# Shaping a nanobody against a DUF2314 protein

The target is a DUF2314 domain-containing protein from Brachybacterium, possibly a single domain of it: MRRREKRIPRWKRAEALHLVDVDERHREHPETFGILPLEQRRGAAVGDAVKLIWEEPLSDRGERLWVQVTAKEADRLTGYIDNDPVDLAGLLSADQVVEFGPEHIAQIWEG

The starting binder is a nanobody (VHH), numbered sequentially along its chain: QVQLQESGGGLVQPGGSLRLSCAASGTLVSRNGMGWYRQAPGKERELVASISLFRDIKYAESVEGRFTISRDNVKNTLYLQMNSLKPEDTAMYYCRDKVTDSWGQGTQVTVSS

The site on the target combines strand residues, including Trp66, Gln68, Tyr80 and Asp95, with loop residues such as Asp82, Asn83, Asp84 and Trp109. It offers aromatic surfaces alongside polar and acidic groups.

None of these binders has been made or tested, and all structures and outcomes are computed. Each candidate adds one substitution to the current lead, initially the starting design.

## The aromatic contact in CDR2

With F54W, the binder is predicted to grip the target far worse. Its Phe54 rests against the target's Trp66 and Trp109, whereas the tryptophan variant has no reliable binding pose. The larger ring may not fit the space beside those residues.

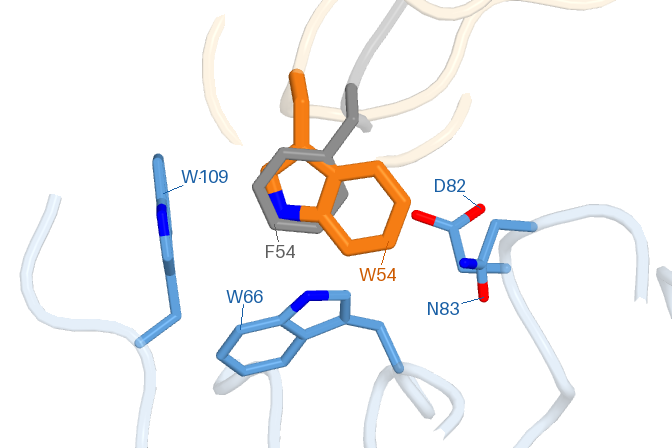
F54W near target Trp66 and Trp109, with the old side chain in gray, the new one in orange and target residues in blue. In every panel, a dashed line is a polar contact in that particular model; the text follows the consensus of the predictions, so the two can differ.

## CDR3 and CDR1 around the target's Gln68

V99R is predicted to underperform the current lead by a wide margin. The binder's Val99, in CDR3, lies against target Gln68. Arginine replaces this compact hydrocarbon with a long, charged chain, and the complex can no longer be modelled with confidence.

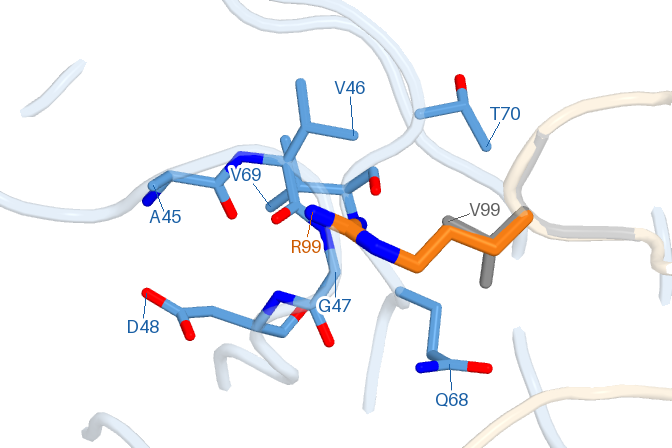
V99R laid onto the earlier design's pose, near target Gly47, Asp48 and Gln68.

For V99T, the predicted change in binding is a large decrease. Threonine keeps valine's shape but trades a methyl for a hydroxyl, and the pose again becomes uncertain. This suggests that the contact with target Gln68 needs nonpolar character as well as the right size.

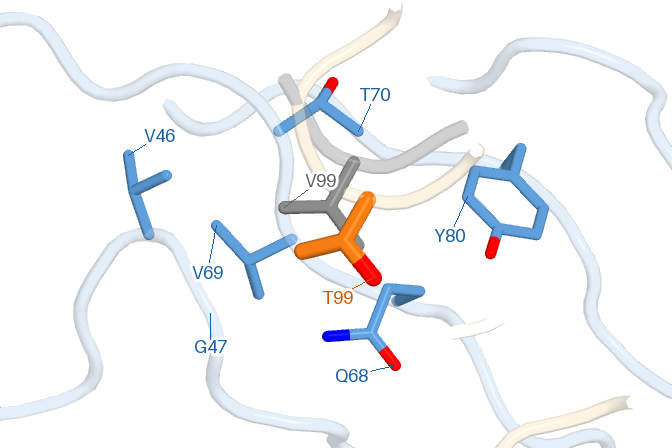
V99T near target Gln68, Thr70 and Tyr80.

With G33L, the modelled grip is far weaker. The binder's Gly33, in CDR1, hydrogen-bonds through its backbone to target Gln68 and Tyr80. Leucine yields no dependable pose, perhaps because so close an approach leaves little room for a side chain.

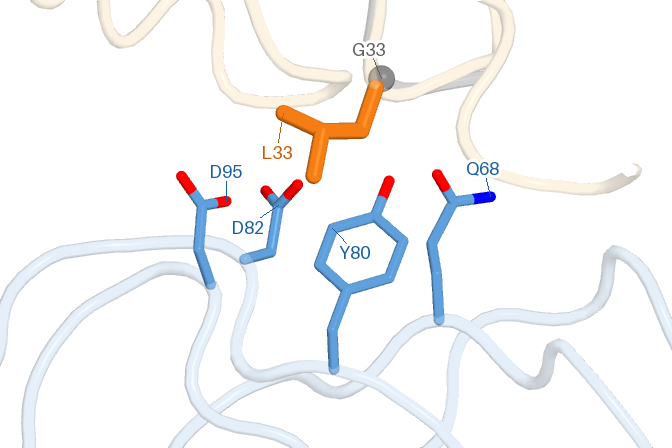
G33L laid onto the earlier design's pose, near target Gln68 and Tyr80.

R31Y falls far behind the current lead in the prediction. The binder's Arg31, also in CDR1, makes a backbone hydrogen bond to target Gln68. Tyrosine could in principle keep that bond, yet no convincing pose emerges, so the original contact does not explain the loss.

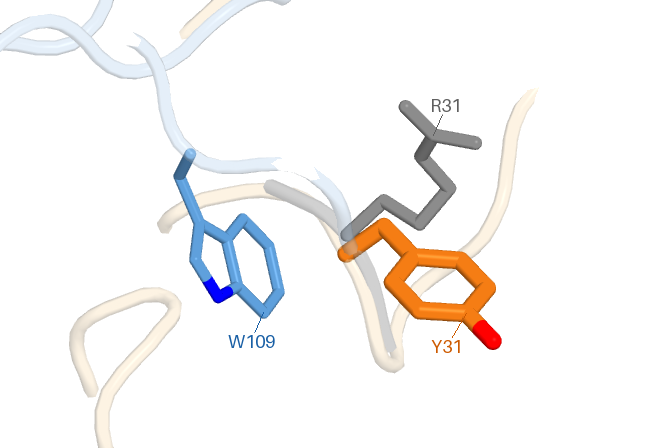
R31Y laid onto the earlier design's pose, near target Trp109.

Predicted binding also drops sharply for R31L, which leaves the binder without a settled position. Leucine and tyrosine both remove a flexible, positively charged side chain, which may be valuable beside this acidic site.

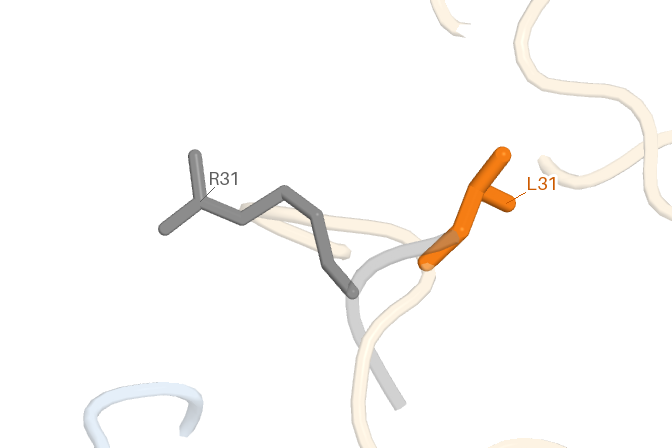
R31L, with no target residue close enough to be drawn.

## Binder position 53 and the surrounding loops

With L53M, the binder is predicted to hold the target about as well as before. Its Leu53, in CDR2, touches target Trp109 and makes a backbone hydrogen bond to Asp82. The more flexible methionine instead lies against target Ala49, Gln68 and Asp82. The binder's Arg31 gains a hydrogen bond to the backbone of target Gly47, while its Ser52 loses one to target Asp82. These changes appear to balance, and leucine stays.

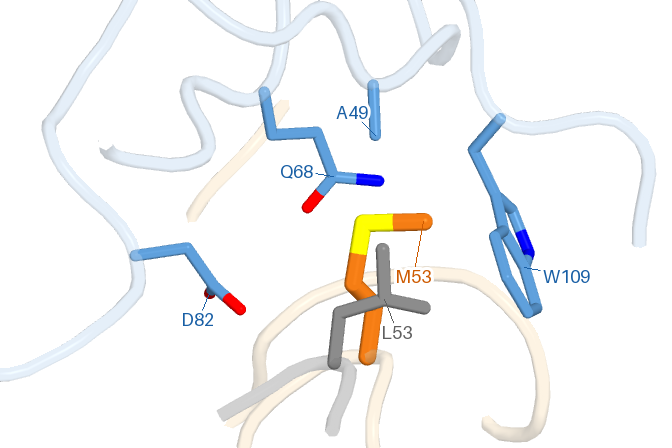
L53M among target Ala49, Gln68, Asp82 and Trp109.

V99I is predicted to trail the current lead badly. Isoleucine is nonpolar and branched like the binder's Val99, with just one more carbon, but gives no trustworthy pose. With the arginine and threonine results, this suggests that the spot beside target Gln68 is selective for both size and polarity.

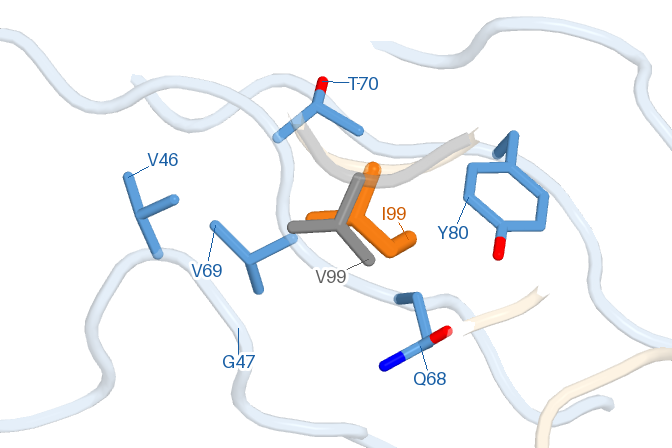
V99I laid onto the earlier design's pose, near target Gln68, Thr70 and Tyr80.

G33P brings a large decrease in computed binding, and the pose is unresolved. Proline adds bulk, restricts the backbone and removes its amide hydrogen, any of which could disturb the bonds to target Gln68 and Tyr80. As with leucine, glycine's small size or conformational freedom seems to be missed.

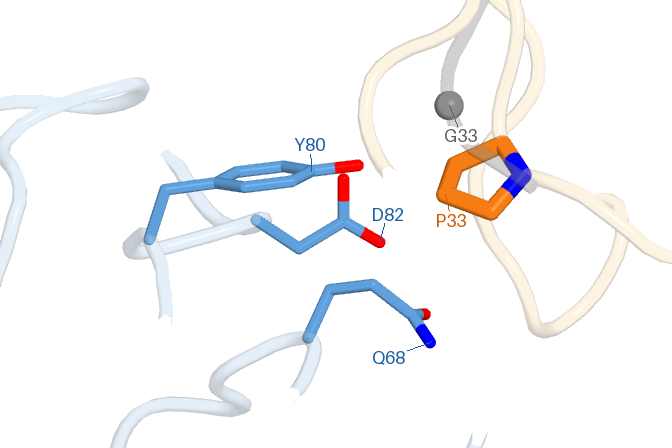
G33P near target Gln68, Tyr80 and Asp82.

With L53K, the predicted grip is weaker. A lysine might pair with target Asp82, but no reliable arrangement replaces leucine's contacts with that residue and Trp109. Since the similarly long methionine is tolerated, the difficulty may be accommodating a charge.

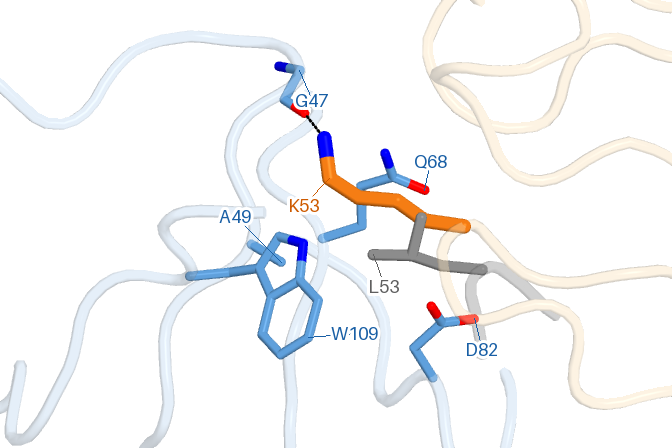
L53K near target Gln68, Asp82 and Trp109.

L53T likewise underperforms the current lead in the model, with an uncertain pose. Threonine is shorter and more polar than leucine, and it branches next to the backbone. That branch could crowd the place where the binder's main chain meets target Asp82.

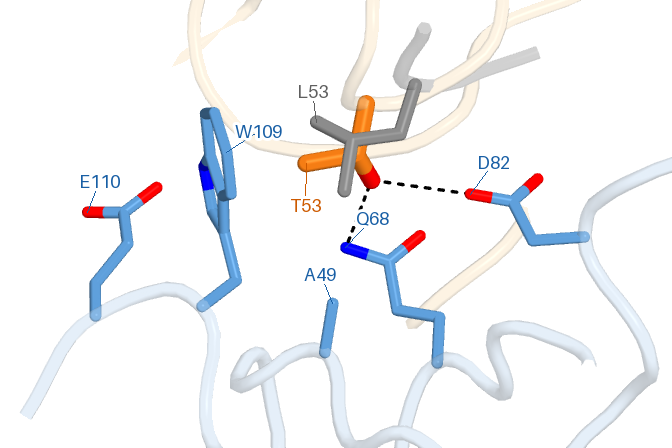
L53T near target Ala49, Asp82 and Trp109.

For K98Y, predicted binding decreases steeply. The binder's Lys98, in CDR3, lies along target Tyr80 and forms a salt bridge with Asp95. Tyrosine offers a packing surface but no positive charge, and the missing ion pair may be why no credible pose is found.

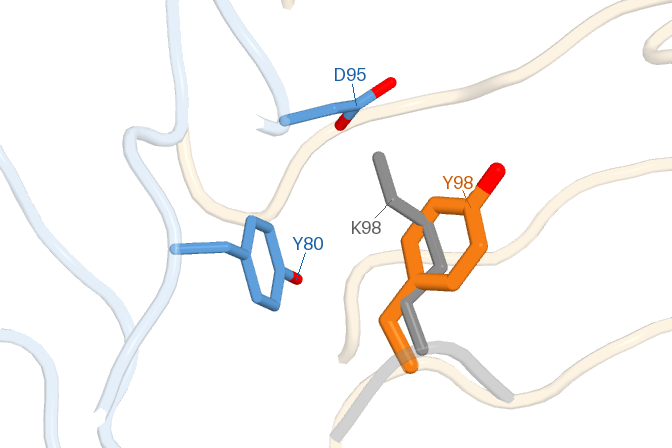
K98Y laid onto the earlier design's pose, near target Tyr80 and Asp95.

With L53S, the binder is predicted to grip the target better, and this candidate becomes the current lead. Serine gives up leucine's contact with target Trp109 but keeps the backbone bond to Asp82, adds a side-chain hydrogen bond to it and touches Gln68. The binder's Phe54 gains packing against target Asp82 and Asn83, and its Arg31 against target Gly47. Hydrogen bonds from binder Gly33 to target Tyr80 and from binder Ser52 to target Asp82 are lost.

Threonine also carries a hydroxyl, so that group alone cannot account for the gain. Serine's small, unbranched shape probably lets the loop settle closer.

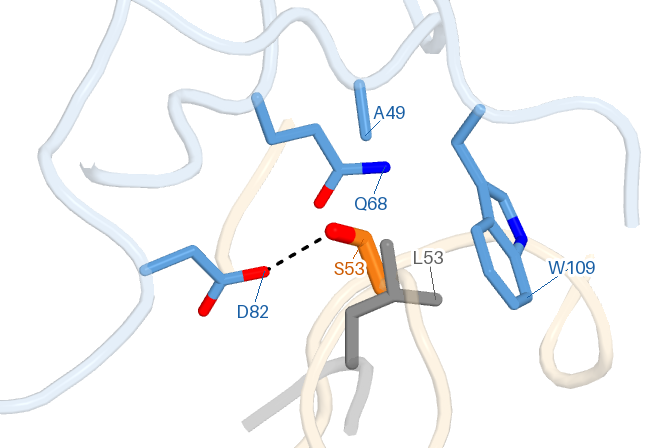
L53S among target Ala49, Gln68, Asp82 and Trp109.

## The margins of the interface

N32S is predicted to fall far short of the current lead. The binder's Asn32, in CDR1, only grazes target Gly47 and Gln68, yet with serine the pose becomes unreliable. Such light contacts do not explain the loss, and asparagine may instead help shape its own loop.

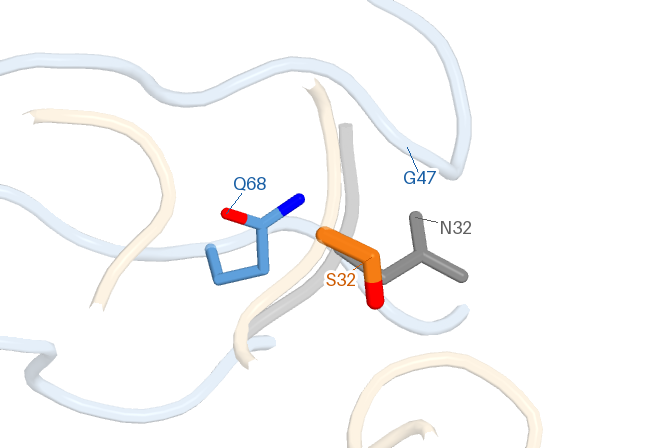
N32S near target Gly47 and Gln68.

For I57P, the predicted change in binding is an increase, and the current lead now carries both L53S and I57P. Neither isoleucine nor proline at this CDR2 position touches the target consistently. Elsewhere, binder Gly33 and Ser52 recover their hydrogen bonds to target Tyr80 and Asp82, respectively, and binder Arg31 shifts its packing from target Gly47 to Trp109. Target Gln68 loses its bond with binder Gly33 and its contact with binder Ser53. Proline may act indirectly, by holding the loop in a favorable shape.

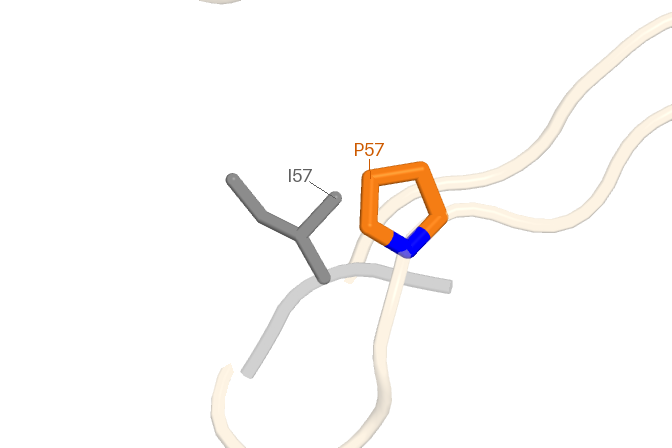
I57P, with no target residue close enough to be drawn.

With N32R, the modelled grip weakens. Arginine brushes only target Gly47, where asparagine also reached Gln68. Target Gln68 further loses its backbone bond from binder Arg31 and its packing with binder Val99, and binder Phe54 loses a backbone bond to target Asn83. With a shorter and a longer replacement both faring worse, Asn32 seems to help position the neighboring loops.

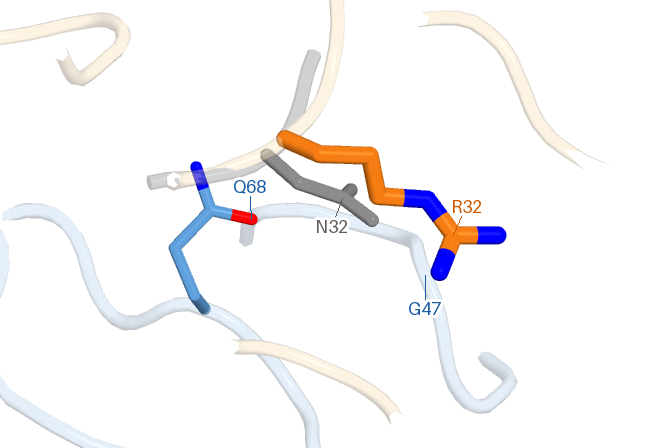
N32R near target Gly47 and Gln68.

D101N roughly matches the current lead in the prediction and is not carried forward. Neither aspartate nor asparagine at this CDR3 position makes a lasting contact with the target, which is consistent with the charge mattering little.

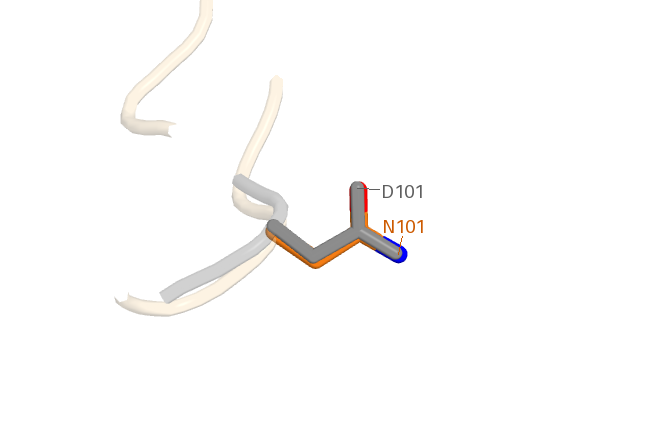
D101N, with no target residue close enough to be drawn.

Predicted binding increases with K58P, which joins the current lead. The binder's Lys58, in CDR2, forms a salt bridge with target Asp84 in the starting design, but by this stage it has no stable contact, and proline makes none either. Binder Arg55 loses its packing against target Asn83, so the contacts do not explain the gain. A second proline may further restrain the loop.

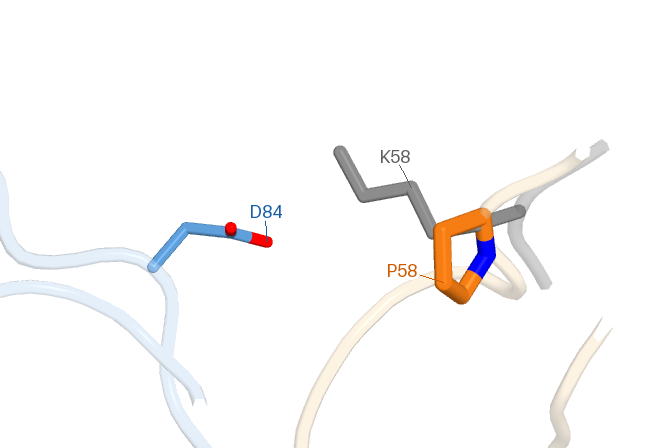
K58P near target Asp84.

## The assembled interface

The best design combines L53S, I57P and K58P. It has a confidently modelled interface and is predicted to bind far better than the starting nanobody.

Its sequence is: QVQLQESGGGLVQPGGSLRLSCAASGTLVSRNGMGWYRQAPGKERELVASISSFRDPPYAESVEGRFTISRDNVKNTLYLQMNSLKPEDTAMYYCRDKVTDSWGQGTQVTVSS

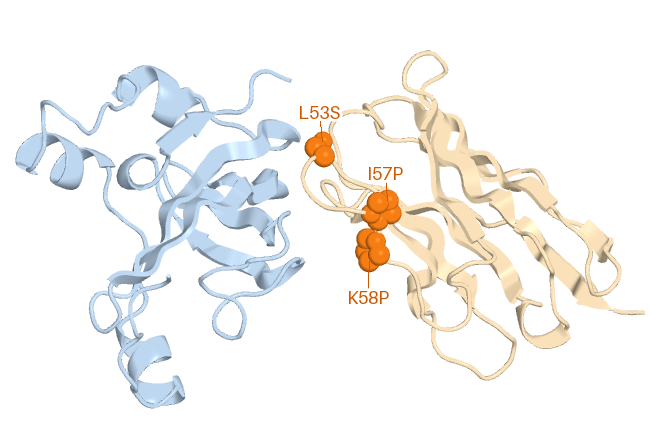
The whole final complex, with the target in pale blue, the binder in pale orange and the side chains that differ from the start as orange spheres.

## What the target asks of a binder

The predictions favor a CDR2 that fits closely around target Asp82. In the best design, binder Ser52 hydrogen-bonds to that residue, as do the backbones of Ser53 and Phe54, and Ser53 also touches target Trp109. Position 53 does best with small, unbranched serine, tolerates leucine or methionine, and disfavors lysine and threonine. Position 54 prefers phenylalanine to tryptophan for packing against target Ala49, Trp66 and Trp109. Prolines at binder positions 57 and 58 appear to support this loop without steadily touching the target.

Positive side chains meet the surrounding acidic groups. Binder Arg31 pairs with target Asp48, binder Arg55 with target Asp84 and Asp95, and binder Lys98 with target Asp95. The uncharged replacements tried at 31 and 98 all sharply reduce predicted binding, while position 55 is untested.

Finally, the models favor keeping binder Gly33 against target Tyr80, binder Val99 against target Gln68, and Asn32 within CDR1. They argue against adding bulk at 33 or 99, adding polarity at 99, or treating 32 as free to change because it touches the target so lightly.